# Mutating a nanobody against an antibiotic biosynthesis monooxygenase

The target is a protein from Hyphomicrobiales annotated as an antibiotic biosynthesis monooxygenase, possibly a single domain of the full protein. The binder is a 125-residue nanobody. All structures and binding effects described here come from computation rather than experiment.

Target sequence: MDNDVTVTVSLTLKPDEADRFCEVMLPELQKQTRAFKGVKSARAVRHAEHPTRVLFIDVFDSKEDVGAYFDWRKSTGDLDLLATLLSEPPTIEVWPTMAGSPG

Starting nanobody: QVQLVESGGGSVQAGGSLRLSCVASGDISSLRRYGWFRQAPGKEREGVAALNTILGTTYYADSVKGRFTVSLDNAKNTVYLQMNSLKPEDTALYYCAADDGFGARNFLRGSPDYWGQGTQVTVSA

In silico complex, binder last:
């Protein structure tokens, strides 16, 4: 059985989009992510000093679930929509849980 | 336009090794998944191995797991398939494929957008 996998998605939102994204889009996105098969947890945080910066911290059962999740999110059009709200491309990083450190 | 060109096919005896190459060129900045499919005479095309360049994940068909390794050289835009411990049942036309999805397992189960012309691998007993 593989260890779970943490994924971080770092966003830099356009200044005029940041508040609406966090207030309107983000709650529904988080609800959908938590409901997706293989997601153990989903969390979004906003940078303490830079309100345009948001970090998603999502934990998945497996790397295959990560791939399935992003394929699904792409199919809904949400990734394309999100791209119009960003001032630069997002940074996605994948962090498999180390042995002896279960989440 | 995206162009994928395979090379490295050939004939080898069972137990041998081959390395296939696939050079990607053109409008490839959106491509995130690369992989290999194969088709033996009289059989349906099947997924062999795939990788995702953003997530850094790989996936292999059960029949090749442990024997084949897929990799990418970003500097050369070249995807490789290292095939070790080859068996006669690995004989097939091998295709490179790519698209802009994420899941490596889903890639091998789906129909990628871009395909190469194929390179023949023949493994003799």
């Amino acid at each position: 059985m593989d260890n779970d996998v943490t994924v971080t998605v770092s966003l830099t939102l356009k200044p005029d989009e940041a508040d609406r994204f966090c207030e309107v889009m983000l709650p529904e996105l988080q609800k959908q992510t938590r409901a997706f098969k293989g997601v153990k947890s989903a969390r979004a945080v906003r940078h303490a000093e830079h309100p345009t910066r948001v970090l998603f911290i999502d934990v998945f059962d497996s790397k295959e679930d990560v791939g399935a999740y992003f394929d699904w999110r792409k199919s809904t059009g949400d990734l394309d929509l999100l791209a119009t709200l960003l001032s630069e491309p997002p940074t996605i990083e994948v962090w498999p849980t180390m042995a002896g450190s279960p989440g | 336009q995206v162009q994928l060109v395979e090379s490295g096919g050939g004939s080898v005896q069972a137990g041998g090794s081959l390395r296939l190459s696939c050079v990607a060129s053109g409008d490839i900045s959106s491509l995130r998944r690369y992989g290999w499919f194969r088709q033996a005479p009289g059989k349906e095309r099947e997924g062999v191995a795939a990788l995702n360049t953003i997530l850094g994940t790989t996936y292999y068909a059960d029949s090749v797991k442990g024997r084949f390794t897929v990799s990418l050289d970003n500097a050369k835009n070249t995807v490789y398939l290292q095939m070790n411990s080859l068996k006669p049942e690995d004989t097939a036309l091998y295709y490179c494929a790519a698209d802009d999805g994420f899941g490596a397992r889903n890639f091998l189960r789906g129909s990628p957008d871009y395909w190469g012309q194929g390179t023949q691998v023949t493994v003799s007993a």

Residues are numbered sequentially along each chain, not by an antibody scheme. The site is a helical surface running from target K63 to L79, beside the strand residues I92 and V94. It combines charged side chains (K63, E64, D71, K74) with a hydrophobic patch (V66, F70, L79, I92, V94).

In the starting model, target D71 formed a salt bridge with R33 of the nanobody's CDR1 and hydrogen bonds with N106 and the backbone of F102 and G103 in CDR3. From that same loop, D100 paired with target K74, F102 lay against F70, K74 and L79, and R105 touched E64. In CDR2, L55 covered target V66, F70 and V94, while T57, T58 and Y59 met K63 and E64.

Each design was compared with its parent, the best design up to that point. Mutated positions always belong to the nanobody.

## R32->Y

This CDR1 mutation was predicted to be strongly deleterious. R32 had only grazed target K74, yet with tyrosine the nanobody could not be placed reliably on the target. So faint a contact does not explain the loss, and the starting design remained the parent.

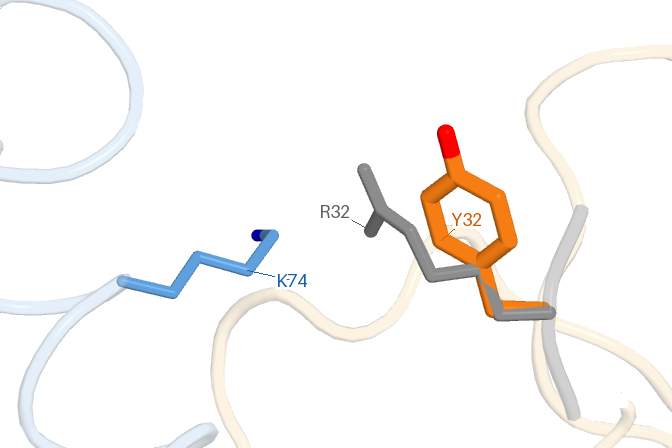
R32->Y is laid onto the parent's pose near target K74, with the old side chain gray, the new one orange and target residues blue. In every panel, a dashed line is a polar contact in that particular model; a bond that most other predictions lack is treated as absent in the text.

## I54->V/G56->Q

With these two CDR2 mutations, the design was predicted to bind better. I54 had scarcely reached target I92, whereas the shorter valine packed against it. Position 56 made no lasting target contact as either glycine or glutamine. A closer hydrophobic fit is a plausible cause, although the credit cannot be divided between the mutations. Both were carried into the new parent.

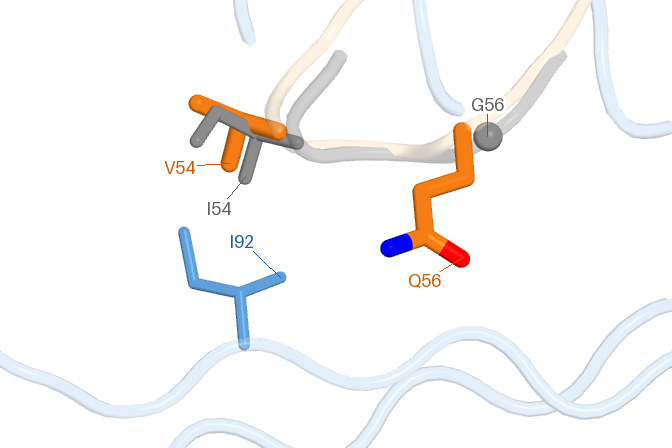
I54->V/G56->Q is shown with target I92.

## N106->A

Alanine at this CDR3 position was predicted to be deleterious. N106 had hydrogen-bonded to target D71, which the alanine only brushed. A methyl group cannot donate a hydrogen bond to a carboxylate, so the lost bond probably contributed. The parent kept N106.

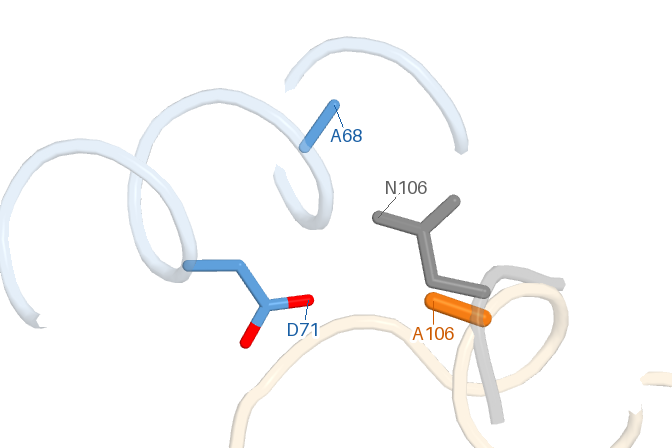
N106->A is shown with target A68 and D71.

## R105->E/N106->S

This CDR3 pair was predicted to bind far worse and was dropped. In the parent, R105 rested against target E64 and N106 bonded to D71; the mutant had no dependable binding pose. Glutamate brought a negative charge toward an acidic stretch of helix, making repulsion a reasonable suspect, but this design could not separate it from the effect of serine.

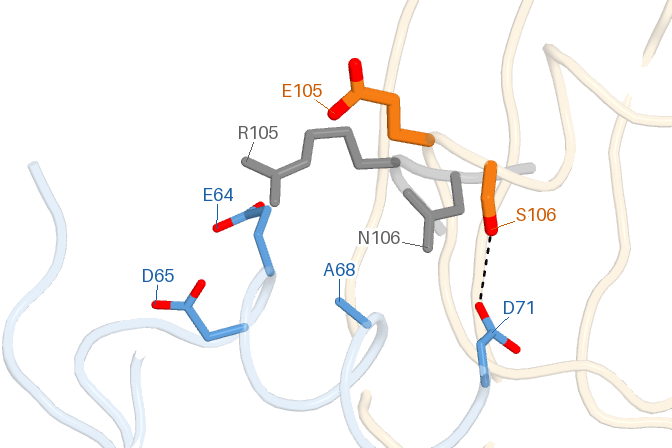
R105->E/N106->S is shown with target E64, D65, A68 and D71.

## G103->D

Aspartate in place of this CDR3 glycine was predicted to be highly deleterious. The G103 backbone had hydrogen-bonded to target D71, and after the mutation no convincing complex emerged. Glycine lets a loop approach a helix closely and adopt unusual backbone angles. Aspartate may have hindered that approach while also repelling D71, and it was not retained.

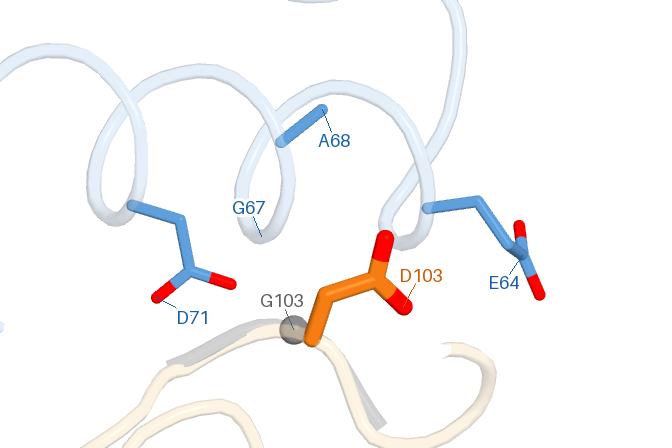
G103->D is shown with target E64, G67, A68 and D71.

## L55->Y/G103->N

The design combining these CDR2 and CDR3 mutations was predicted to bind much worse. The parent's L55 sat on target V66, F70 and V94, and its G103 bonded to D71, but the mutant's placement was uncertain. Tyrosine might have crowded the hydrophobic patch, or asparagine might have disturbed the loop even without a charge. Neither was kept.

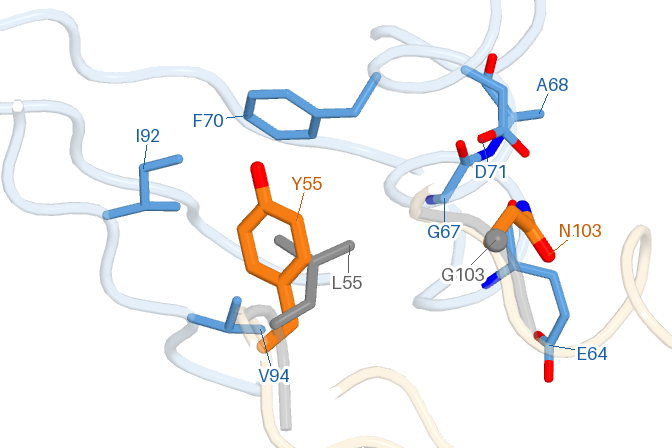
L55->Y/G103->N is laid onto the parent's pose near target G67, F70, D71 and V94.

## R32->P/L55->F

These mutations were together predicted to be severely deleterious. No reliable pose replaced the one in which R32 skimmed target K74 and L55 filled the patch at V66, F70 and V94. Proline restricts the backbone, and phenylalanine is larger and flatter than leucine, so either could have spoiled the fit. The parent was unchanged.

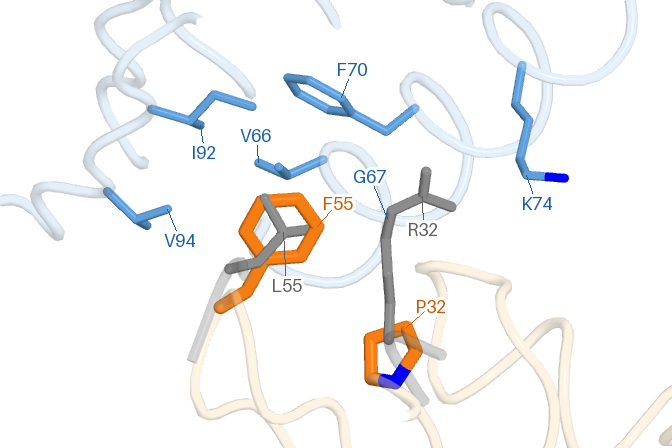
R32->P/L55->F is shown with target V66, F70, K74 and V94.

## N52->S

Serine at this CDR2 position was predicted to be beneficial. Neither asparagine nor serine held a steady contact with the target, so the contacts do not account for the gain. The smaller residue may have helped the loop take its binding shape. S52 joined V54 and Q56 in the new parent.

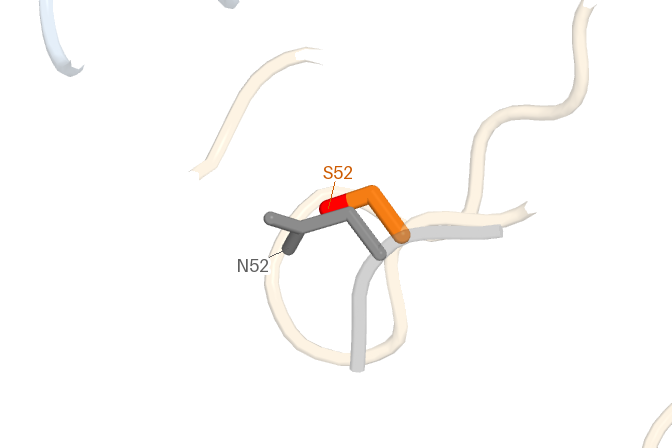
N52->S is shown with no target residue close enough to be drawn.

## R32->W

With tryptophan at position 32, the nanobody was predicted to bind far worse. Where arginine had grazed target K74, tryptophan packed on F70, but the nanobody shifted and V54 lost its contact with target I92. As with tyrosine, an aromatic ring seemed a poor replacement here, even though this one found a hydrophobic partner. R32 stayed.

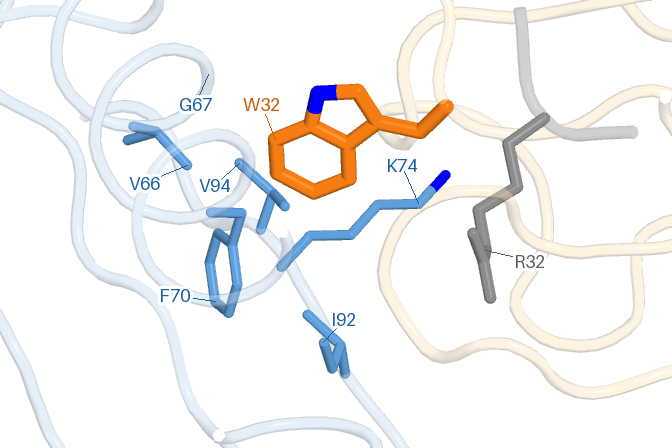
R32->W is shown with target F70, K74 and I92.

## F102->M/G103->Q

This double mutation in CDR3 was predicted to be strongly deleterious. Methionine still touched target F70 but exchanged K74 and L79 for G67 and I92. Glutamine reached G67 and hydrogen-bonded to E64, and both positions kept their backbone bonds to D71.

The pose moved, giving R105 a salt bridge to target E64 and L55 a backbone hydrogen bond to K63. Meanwhile V54, L55 and T57 came away from target I92, F70 and K63, respectively. The new polar contacts apparently did not make up for the disturbed packing, and the pair was discarded.

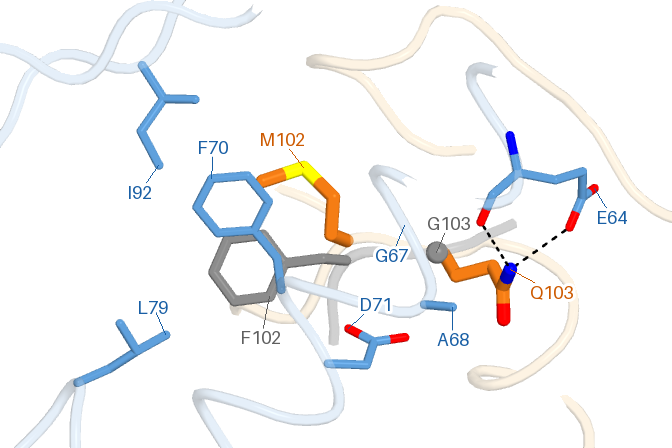
F102->M/G103->Q is shown with target E64, G67, F70, D71, L79 and I92.

## G101->N/F102->V

These neighboring CDR3 mutations were predicted to bind much worse than the parent. G101 had been in marginal contact with target D71, while asparagine lay on F70. Valine also touched F70, but lacked phenylalanine's reach to K74 and L79 and its backbone bond to D71.

In the shifted complex, R32 met target P90 and I92, V54 slid from I92 to V94, L55 left F70, and T57 left K63. Shrinking residue 102 may have unseated the loop, though the lost glycine could also have mattered. Neither mutation went forward.

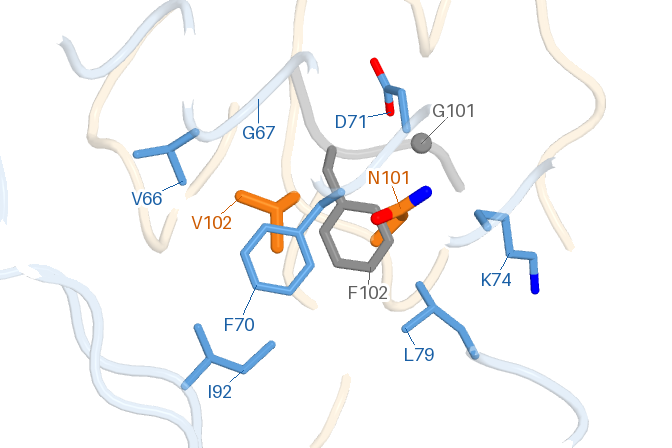
G101->N/F102->V is shown with target F70, D71, K74 and L79.

## R32->E/G103->S

A large deleterious effect was predicted for this pair. The parent's light contact from R32 to target K74 and backbone bond from G103 to D71 gave way to an unreliable pose. Glutamate might have been expected to attract K74, and serine is small, but both positions had already fared badly when mutated alone. The parent kept its arginine and glycine.

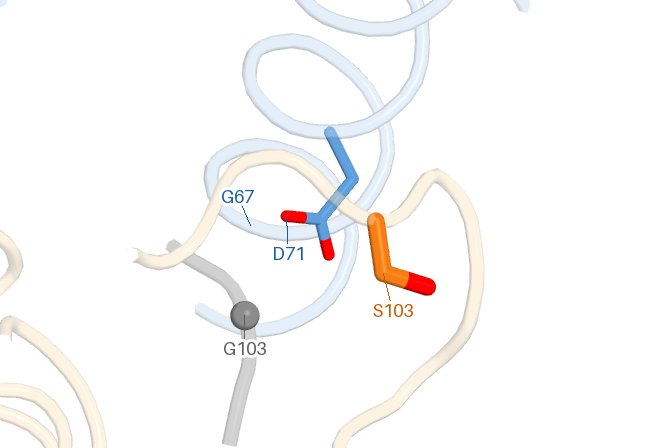
G103->S, one of the two mutations, is laid onto the parent's pose near target G67 and D71.

## V54->I/T57->L

This CDR2 design was predicted to bind worse. Restoring isoleucine at position 54 loosened the packing on target I92 to a glancing touch, while leucine at 57 contacted K63 as threonine had. The result was consistent with isoleucine fitting less well than valine, although leucine may have shared the blame. V54 and T57 were retained.

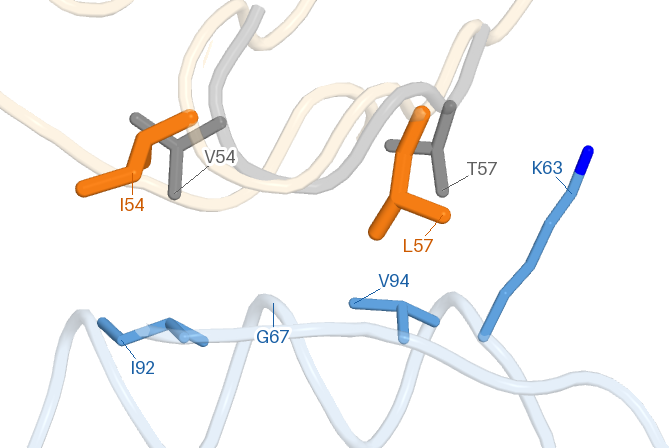
V54->I/T57->L is shown with target K63, I92 and V94.

## R33->E

Reversing this CDR1 charge was predicted to be highly deleterious. R33 had formed a salt bridge with target D71, and the glutamate mutant had no trustworthy pose. The likely reason is that an attraction became a repulsion at the residue on which several nanobody contacts converged. R33 remained.

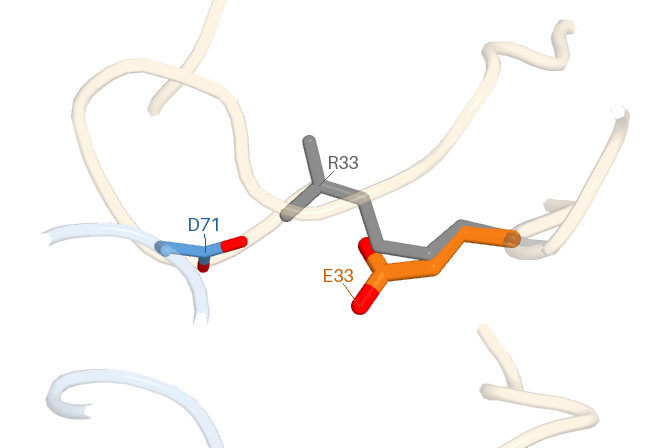
R33->E is laid onto the parent's pose near target D71.

## R33->K/L55->A

The nanobody carrying both mutations was predicted to bind far worse. It could not be positioned with confidence, leaving no evidence of the R33 bridge to target D71 or the L55 packing on V66, F70 and V94. Lysine keeps the charge but lacks arginine's flat, hydrogen-bonding guanidinium group, and alanine removes most of leucine's hydrophobic surface. Either could have been responsible, and both were dropped.

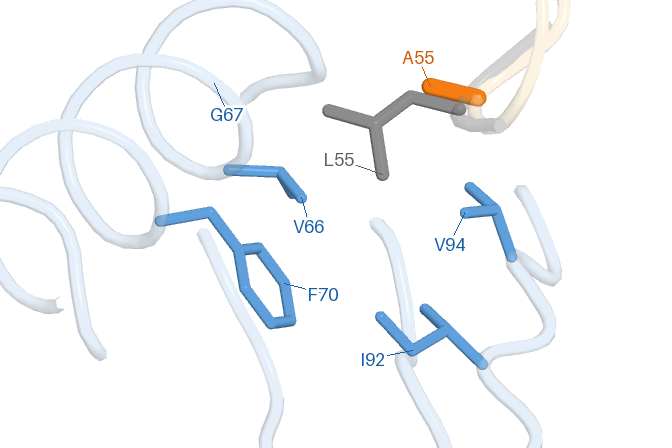
L55->A, one of the two mutations, is laid onto the parent's pose near target V66, F70 and V94.

## N106->S

On its own, serine at position 106 was predicted to be deleterious. It hydrogen-bonded to target D71 as asparagine had, and D100 and F102 gained packing on target K74 and D71, respectively. The contacts therefore do not explain the decline, though asparagine's longer amide may suit the geometry better than either serine or alanine. N106 was kept.

This loss was milder than that of R105->E/N106->S on an earlier parent, which suggests that the glutamate did much of the damage there.

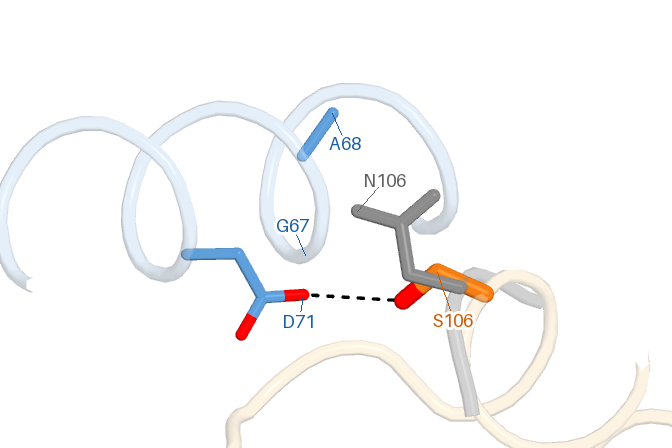
N106->S is shown with target G67, A68 and D71.

## V54->L

Leucine at position 54 was predicted to be beneficial. Valine had packed on target I92, whereas leucine packed on V94. L55 gained a backbone hydrogen bond to target K63 and F102 gained packing on D71. In exchange, L55 left F70, T58 lost its backbone bond to K63, and Y59 left E64.

Leucine and isoleucine are the same size but branch differently, so shape probably mattered more than bulk at this position. This design became the parent.

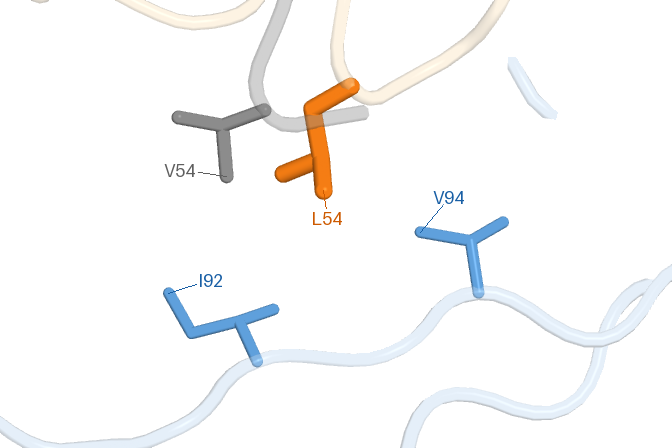
V54->L is shown with target I92 and V94.

## F102->A

Truncation of this CDR3 side chain was predicted to be severely deleterious. In the parent, F102 packed on target F70, D71, L79 and I92. Alanine preserved the backbone hydrogen bond to D71 but none of the packing. Because the mutation stood alone, it gave the clearest evidence that the ring's coverage of the hydrophobic patch mattered. F102 was retained.

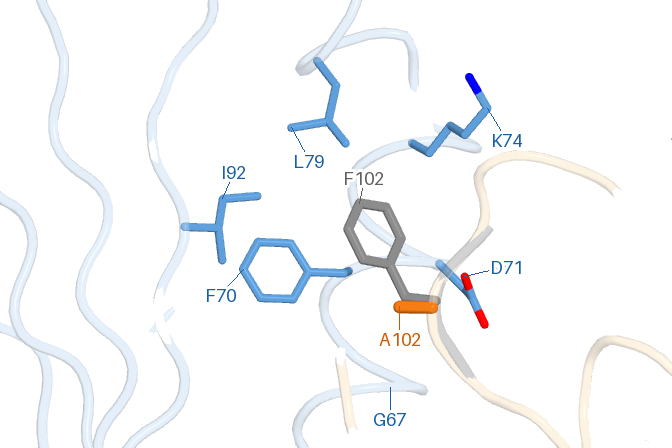
F102->A is shown with target F70, D71, L79 and I92.

## The resulting nanobody

The best design was the parent produced by V54->L. It differed from the start by N52->S/I54->L/G56->Q, all in CDR2, and was predicted to bind far better, with a confidently modelled interface.

Final sequence: QVQLVESGGGSVQAGGSLRLSCVASGDISSLRRYGWFRQAPGKEREGVAALSTLLQTTYYADSVKGRFTVSLDNAKNTVYLQMNSLKPEDTALYYCAADDGFGARNFLRGSPDYWGQGTQVTVSA

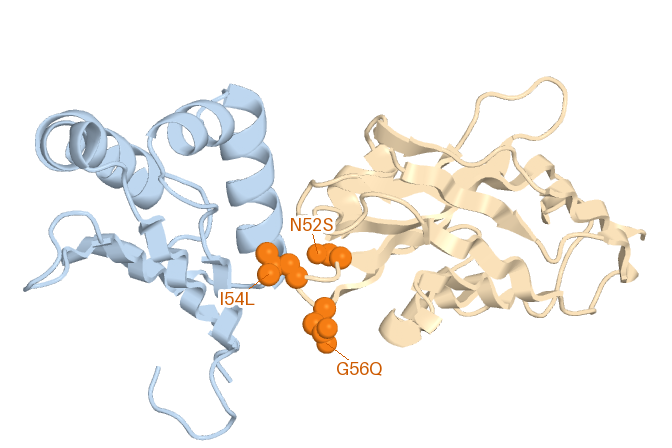
The whole final complex is shown with the target pale blue, the nanobody pale orange and the side chains that differ from the start as orange spheres.

## What this target wants from a binder

The predictions favor a binder that surrounds target D71 with hydrogen-bond donors and positive charge: arginine at 33, asparagine at 106, and the backbone of residues 102 and 103, with glycine at 103. On either side, the final model paired nanobody D100 with target K74 and R105 with E64, although neither nanobody residue was mutated alone.

For the hydrophobic patch, they favor phenylalanine at 102 against target F70, L79 and I92, leucine at 54 against V94, and leucine at 55 against V66 and V94. L55 was only ever replaced alongside another mutation, so its case is less certain. Serine at 52 helped without a steady contact, while glutamine at 56 was never assessed separately.

The predictions argue against acidic residues facing target E64 and D71, a side chain at 103, a smaller residue at 102 or 106, and aromatic replacements for R32. They favored modest changes in CDR2 that left the contacts around target D71 in place, while new contacts that came with a displaced nanobody consistently went with worse predicted binding.